# An antibody Fv against a Flavobacteriia RNA-binding protein

The surface this antibody covers runs from a set of strands, across loops bearing aromatic and polar side chains, to an acidic patch beside a helix. It belongs to an RNA-binding transcriptional accessory protein from Flavobacteriia, possibly a single domain of it.

Target sequence: MKNITNFGCFVDIGIKESGLVHISQLKVGFVSDVNEVVKLHQHVDVKVTEVDEDRKRIQLTMIL

Starting design: VH: EVQLVESGGGLVQPGGSLRLSCAASGFDFDEYAIHWVRQAPGKGLEWVAGIIIWFDETYYADSVKGRFTISADTSKNTAYLQMNSLRAEDTAVYYCAREGTEEDNYGWYWGQGTLVTVSS VL: DIQMTQSPSSLSASVGDRVTITCRASQFVYSYHLAWYQQKPGKAPKLLIYGASSLQSGVPSRFSGSGSGTDFTLTISSLQPEDFATYYCQQSSYPSTTFGQGTKVEIK

This is the structural model for those sequences.
Amino acid sequence: MKNITNFGCFVDIGIKESGLVHISQLKVGFVSDVNEVVKLHQHVDVKVTEVDEDRKRIQLTMIL
Amino acid sequence: EVQLVESGGGLVQPGGSLRLSCAASGFDFDEYAIHWVRQAPGKGLEWVAGIIIWFDETYYADSVKGRFTISADTSKNTAYLQMNSLRAEDTAVYYCAREGTEEDNYGWYWGQGTLVTVSS
Amino acid sequence: DIQMTQSPSSLSASVGDRVTITCRASQFVYSYHLAWYQQKPGKAPKLLIYGASSLQSGVPSRFSGSGSGTDFTLTISSLQPEDFATYYCQQSSYPSTTFGQGTKVEIK
């Protein structure tokens, strides 16, 4: 867990590029706030949902 | 150092259009949300629009929906507010702001503002 | 939408007075989404308090914040002449933000 924002969290996935989990992808159901689900430096399980190689953006989900 | 510089304000007639620019520096532009907040003369702060750049996700206050469009160009580190069908009540100083994150203790960063006057 | 209501809308006080400004949210707001700003005429808002109670760097220690949930308070322990300004609370819950209507502080 690299950084927490109001709209999601940036995750270090073991490569140079970071991935972003949108607040809607933190768990099944409603999430009112990212900090209720995750903490800075927490290890989380993620799945890649989209890769934009040109912009180096990796979208992730925590809903496996 | 985080910097946001607004430009593009001016005098415009009702029904006219204007595009504001927010040039950003000192942070990884696409990892943040950028907002426009306006302040009419002698009035309080009013949120206008926001963009979550990574997802190209946009949000608008009801007072501007359908007339204003927020966008971002990551190659220029610049956010824009396209204002169409302008009304006298849109007269305000328009601030660009970067939303805070955990690393900023959720503190926001603000530009200096640019004045938009909508008048016959 | 979360409505933020400030009280009072304006006040006059003397140098050295303790000033209290309240902000009430229409629904629950996590403290780290709650900020207080000072704005002087012709200037952009200046952040004073973040996370409801944490003092921004460079802000005098006479400013303090407290509260949680729906009720938040900004306190100036000993009002100074340079504290003439309008004060705003802000909530910044995803996906948008709202501000209180402002409290104008005038020094007698």

All structures and binding effects here are model predictions, and experiments might show otherwise. Numbering is sequential along each chain rather than an antibody scheme. Antibody residues are marked heavy or light, and all others belong to the target. Each design is compared with the best so far, called the working design.

## CDR-H2 and the target's strands

Is the predicted effect of heavy I53L on affinity positive, negative or null?

Result: Null, so the working design stays. Heavy Ile53 hydrogen-bonds to Arg57 through its backbone, which leucine does equally well. Nearby gains, including a salt bridge from heavy Asp56 to Arg55, bring no clear advantage.

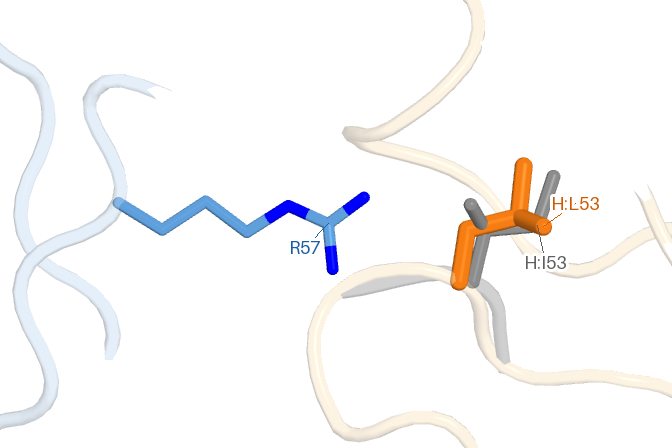
Heavy I53L beside Arg57, with the old side chain gray, the new one orange and the target's residues blue. Dashes in these pictures mark polar contacts in a single prediction; the discussion ignores those that don't recur across predictions.

If the working design acquires heavy F55N, which way is binding expected to move?

Result: Probably nowhere, and the change is set aside. Heavy Phe55 rests against Leu20, His22 and Gln59, whereas asparagine only grazes this surface. Heavy Trp54 gains contact with Ile58, and heavy Glu31 pairs with Lys2. Either these compensate or the ring contributes little.

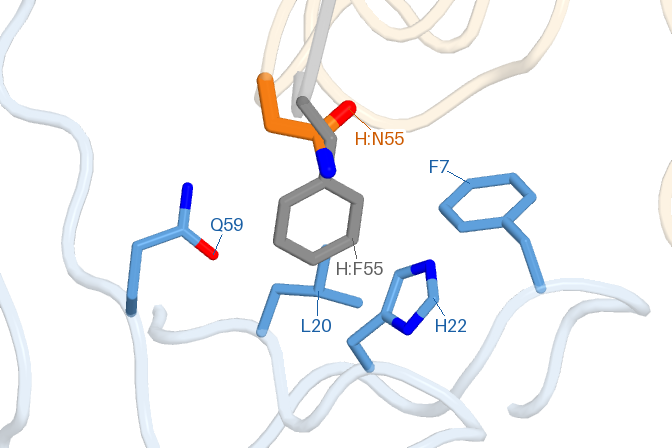
Heavy F55N with Phe7, Leu20, His22 and Gln59.

Judge the design carrying heavy F55D and light Y30H: does predicted binding drop?

Result: No, it holds steady, and neither change is kept. Aspartate, like asparagine, gives up the packing of heavy Phe55. Light His30 does what the tyrosine does, lying against Asp33 and Glu36 and hydrogen-bonding to the latter, so a smaller polar ring seems adequate in this setting.

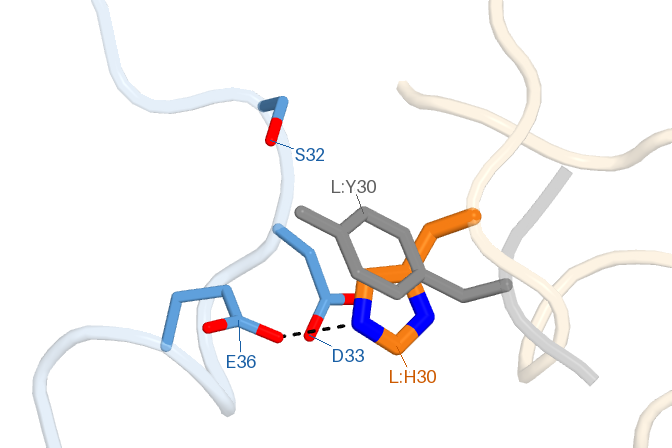
Light Y30H with Ser32, Asp33 and Glu36.

## Around Asn6 and Phe7

Rank heavy A33N plus light S92L against the working design: which is predicted to bind more strongly?

Result: The working design, which stays. Heavy Ala33 sits against Phe7, and the backbone of light Ser92 hydrogen-bonds to Asn6. The new design has no reliable modelled pose. Larger side chains may crowd this loop, but the blame cannot be divided.

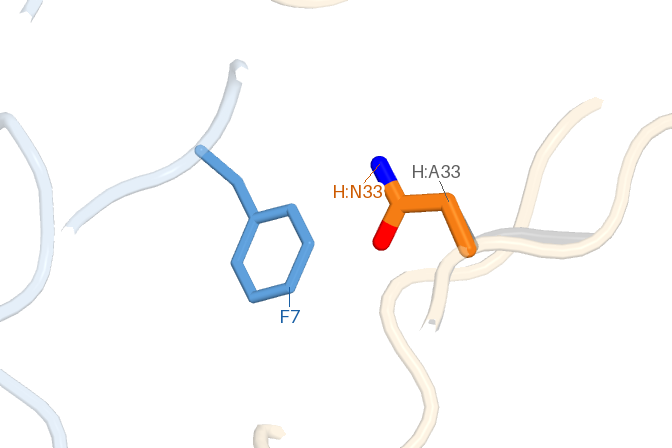
Heavy A33N near Phe7.

Do heavy I53T and light H33N compromise predicted binding?

Result: No, the design matches the working one without replacing it. Heavy Thr53 preserves the backbone bond to Arg57. Light His33 hydrogen-bonds to both Asn6 and Asp33, while asparagine retains only the bond to Asn6. The other may be dispensable, or offset by heavy Asp56 pairing with Arg55.

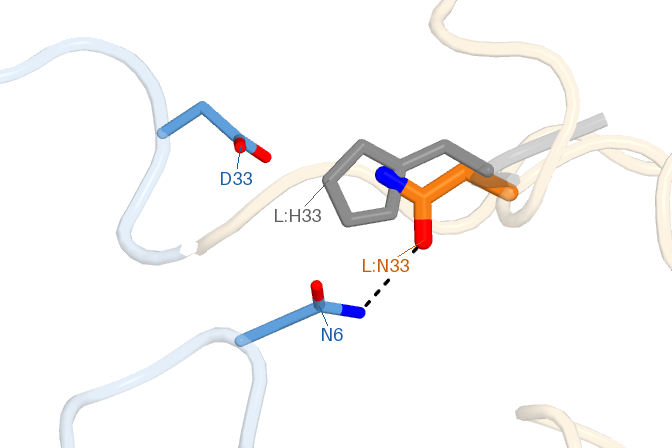
Light H33N with Asn6 and Asp33.

Is the computed effect of heavy I52D with light Y94G positive, negative or null?

Result: Negative, and both are dropped. Heavy Ile52 and light Tyr94 each press on Phe7, and the tyrosine also contacts Asn6 and Ile23 and hydrogen-bonds to His22. No dependable pose emerges after the changes. Plausibly, a charge at one position and a missing side chain at the other strip Phe7 of its nonpolar cover.

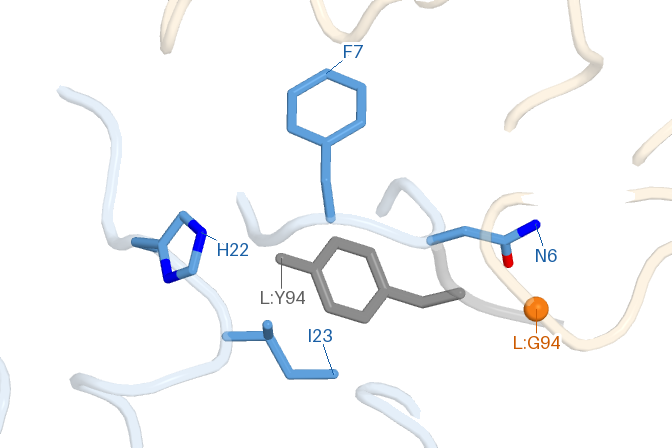
Light Y94G with Asn6, Phe7, His22 and Ile23.

Suppose the working design takes on heavy A33H and heavy I52Y: where would predicted binding go?

Result: Sharply downward, so neither carries forward. Both original side chains touch Phe7, and both replacements are bulkier rings. Overfilling the space around Phe7 is a reasonable inference, though the pose is too uncertain to show a clash.

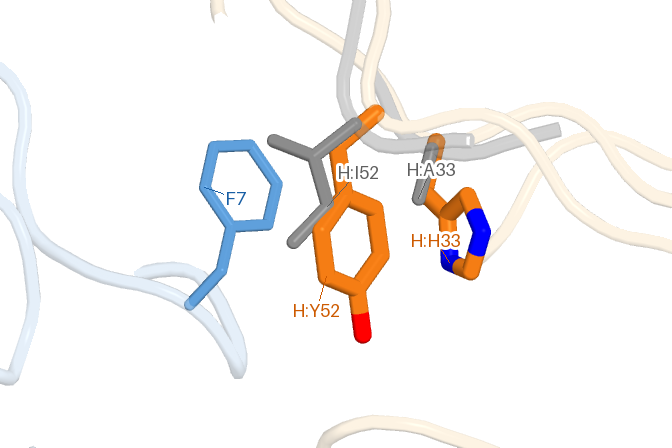
Heavy I52Y and heavy A33H around Phe7.

## The strand face and the acidic patch

Judge heavy W54Y together with light Y32R: does modelled binding fall?

Result: No, it climbs a long way, and this becomes the working design. Heavy Tyr54 keeps the tryptophan's packing on Phe10, Leu20 and Arg57 and its backbone bond to Arg57. It adds packing on Ile58 and hydrogen bonds to the backbones of Ser18 and Ile58, as suits a ring tipped with a hydroxyl.

Light Arg32 trades the tyrosine's hydrogen bond and packing at Asp33 for salt bridges with Asp33 and Glu36, while still touching Asn35. Heavy Glu102 and heavy Tyr106 also gain contacts with Asn35, though light Tyr30 loses its bond to Glu36. Both changes make chemical sense, and neither can claim the gain alone.

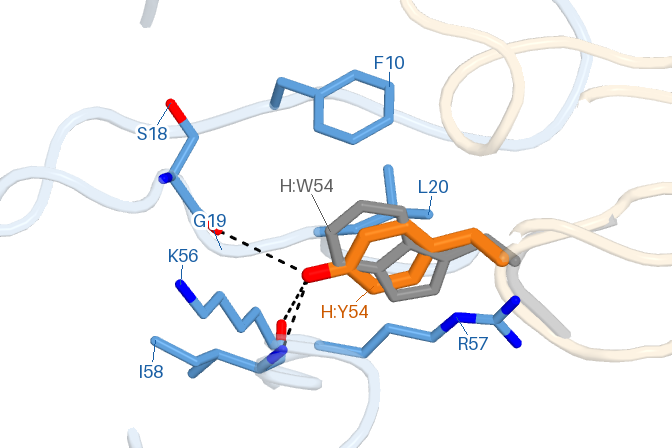
Heavy W54Y with Phe10, Ser18, Gly19, Leu20, Lys56, Arg57 and Ile58.

Rank heavy Y32D against the working design: which should bind more strongly in the model?

Result: The working design, so the tyrosine stays. Heavy Tyr32 and its replacement both just brush Phe7, and the contacts do not explain the loss. An extra negative charge in an already acidic loop may be unwelcome.

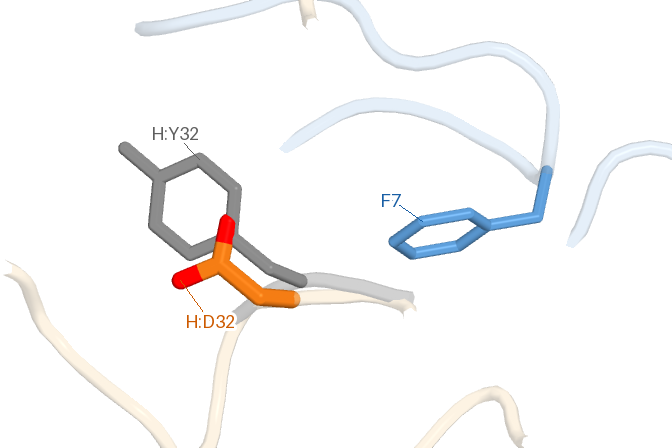
Heavy Y32D near Phe7.

Do heavy Y54G and heavy F55W compromise expected binding?

Result: Yes, and the pair is discarded. Glycine gives up the packing and hydrogen bonds of heavy Tyr54, and heavy Ile53 loses its bond to Arg57. Heavy Trp55 covers Leu20, Arg57, Ile58 and Gln59, but leaves His22 and does not reach Phe10. A large ring next door apparently cannot stand in for the tyrosine.

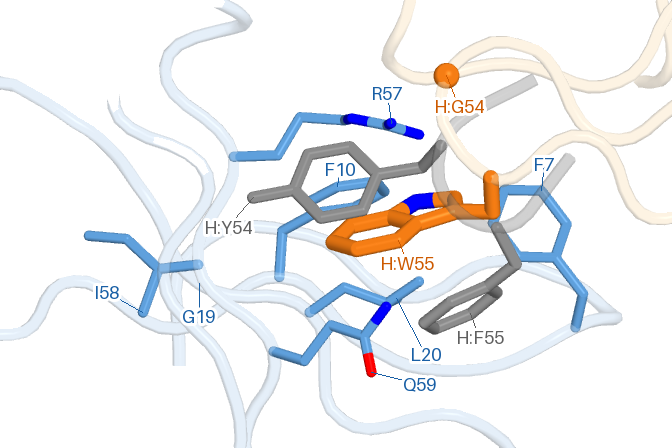
Heavy F55W and heavy Y54G with Phe7, Phe10, Gly19, Leu20, Arg57, Ile58 and Gln59.

Is the predicted effect of light Y30D positive, negative or null?

Result: Negative, and it is not adopted. Light Tyr30 lies against Asp33 and Glu36, so aspartate puts a negative charge beside two others. Repulsion and lost packing are the likely costs. This fits the earlier tolerance of histidine, which keeps a ring and brings no negative charge.

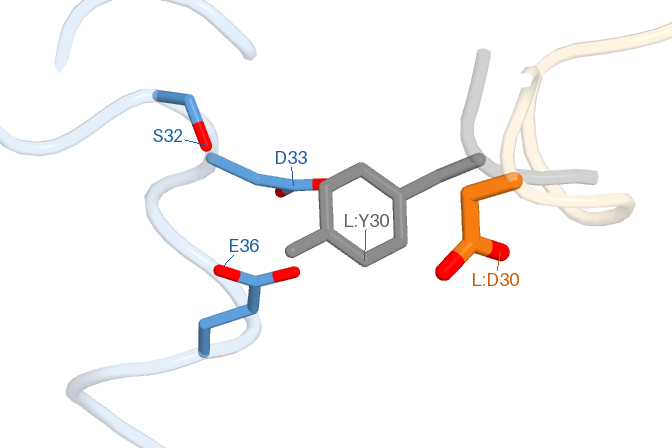
Light Y30D with Ser32, Asp33 and Glu36.

If the working design gains heavy F55V, which way does computed binding move?

Result: Upward, most likely, making this the working design. Valine has only glancing contact with Leu20, His22 and Gln59, where phenylalanine packs, and heavy Glu31 gains a salt bridge to Lys2. Yet that bridge also appears with asparagine and aspartate at heavy 55, without benefit. Those designs have tryptophan at heavy 54, so perhaps valine's compact, branched shape suits the loop beside tyrosine. The contacts leave the cause open.

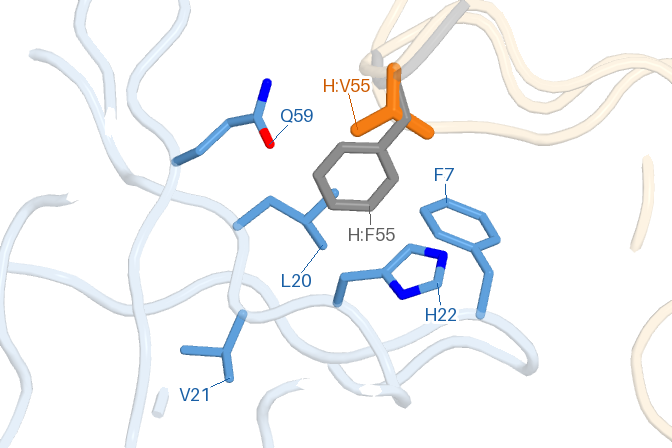
Heavy F55V with Phe7, Leu20, Val21, His22 and Gln59.

## CDR-H1 and the light-chain loops

Judge heavy Y32R combined with heavy I53L: does predicted binding drop?

Result: No, it stays level, and the working design is unchanged. Heavy Tyr32 skims Asn3 and Phe7, and arginine skims only Phe7. Heavy Leu53 again keeps the backbone bond to Arg57. Heavy Glu103 recovers a backbone bond to Asn3, to no evident benefit.

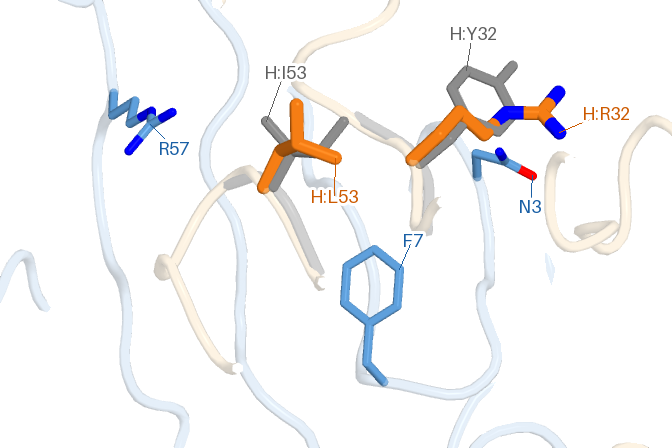
Heavy I53L and heavy Y32R with Asn3, Phe7 and Arg57.

Rank light S92D against the working design: which has the stronger predicted binding?

Result: Neither; they look equivalent, and serine stays. Light Asp92 keeps the backbone bond to Asn6 and adds another hydrogen bond to it. The cost of pulling a carboxylate out of water may cancel that gain.

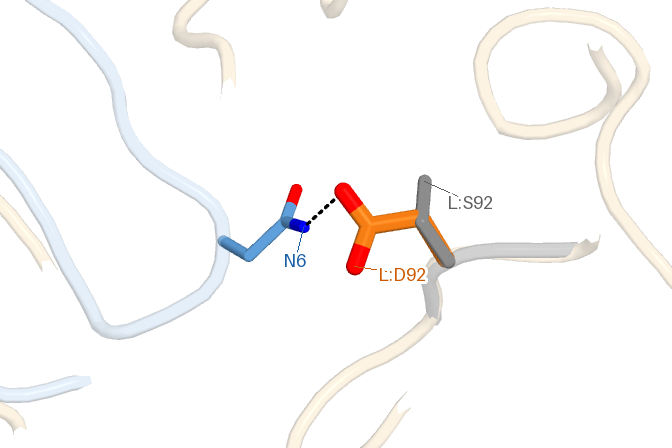
Light S92D beside Asn6.

Do heavy Y32R and light P95I compromise modelled binding?

Result: No, they improve it, and both enter the working design. Heavy Arg32 again hardly meets Phe7, and neither proline nor isoleucine at light 95 has a lasting target contact. Elsewhere, light Tyr94 gains packing on His22 and light His33 on Asp33. Heavy Glu103 regains its bond to Asn3, while heavy Ala33 leaves Phe7.

Since heavy Y32R makes no difference alongside heavy I53L, replacing the proline may be what helps, by letting CDR-L3 settle differently. However, light P95I is not tested alone.

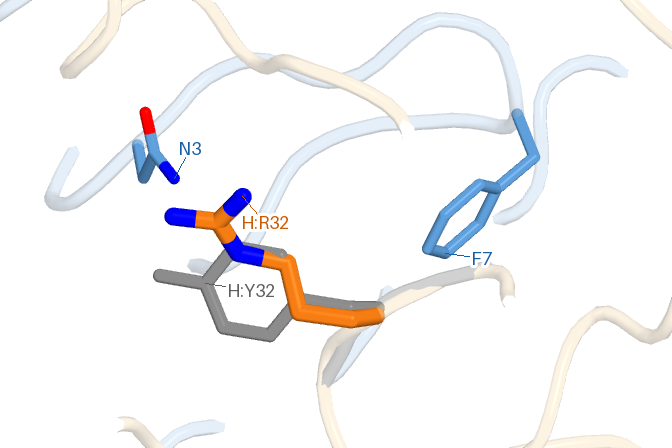
Heavy Y32R with Asn3 and Phe7.

Is the expected effect of light Y30H with light R32K positive, negative or null?

Result: Negative, so both are left out. Light Tyr30 now hydrogen-bonds to Ser32 and packs on Asp33 and Glu36, whereas histidine scarcely reaches Asp33. Light Arg32 by now only packs on Asn35, without its earlier salt bridges. Lysine keeps that contact and adds a hydrogen bond, but heavy Glu102 and heavy Tyr106 each lose a contact with Asn35. Histidine is tolerated earlier, so the cost may lie with lysine or with the altered surroundings.

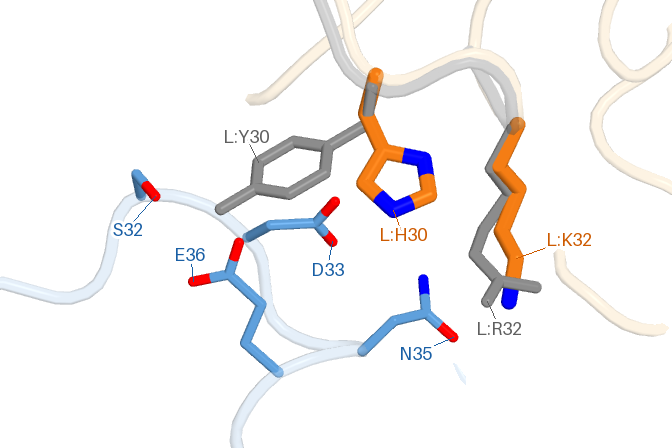
Light Y30H and light R32K with Ser32, Asp33, Asn35 and Glu36.

## What the target asks of a binder

The best design carries heavy Y32R, W54Y and F55V with light Y32R and P95I. It is predicted to bind far better than the start, with a confidently modelled interface.

Final design: VH: EVQLVESGGGLVQPGGSLRLSCAASGFDFDERAIHWVRQAPGKGLEWVAGIIIYVDETYYADSVKGRFTISADTSKNTAYLQMNSLRAEDTAVYYCAREGTEEDNYGWYWGQGTLVTVSS VL: DIQMTQSPSSLSASVGDRVTITCRASQFVYSRHLAWYQQKPGKAPKLLIYGASSLQSGVPSRFSGSGSGTDFTLTISSLQPEDFATYYCQQSSYISTTFGQGTKVEIK

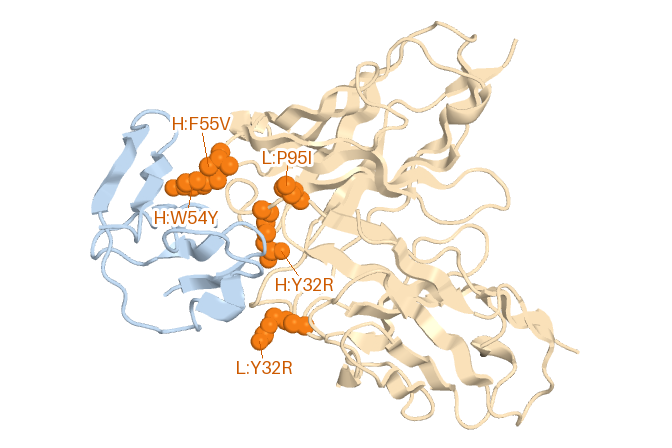
The whole final complex, with the target pale blue, the binder pale orange and side chains that differ from the start as orange spheres.

On the strands, the predictions favor tyrosine at heavy 54, packing on Phe10 and Leu20 while bonding to the target's backbone, with a compact valine at heavy 55. Heavy 53 binds through its backbone and accepts several side chains. Acidic heavy Asp30, Glu31 and Asp56 meet the basic Lys2, Arg55 and Arg57.

Around Asn6 and Phe7, they favor keeping heavy Ala33 small, heavy Ile52 nonpolar and light Tyr94 aromatic, though the evidence comes from paired changes. CDR-H3, never varied, holds Asn3 through Asn6 and reaches Asn35. At the acidic patch, the favored combination is light Tyr30 with light Arg32. Heavy Arg32 and light Ile95 appear to help as a pair, probably indirectly.

The predictions argue against crowding or uncovering Phe7, removing the ring at heavy 54, and placing aspartate at light 30 or heavy 32.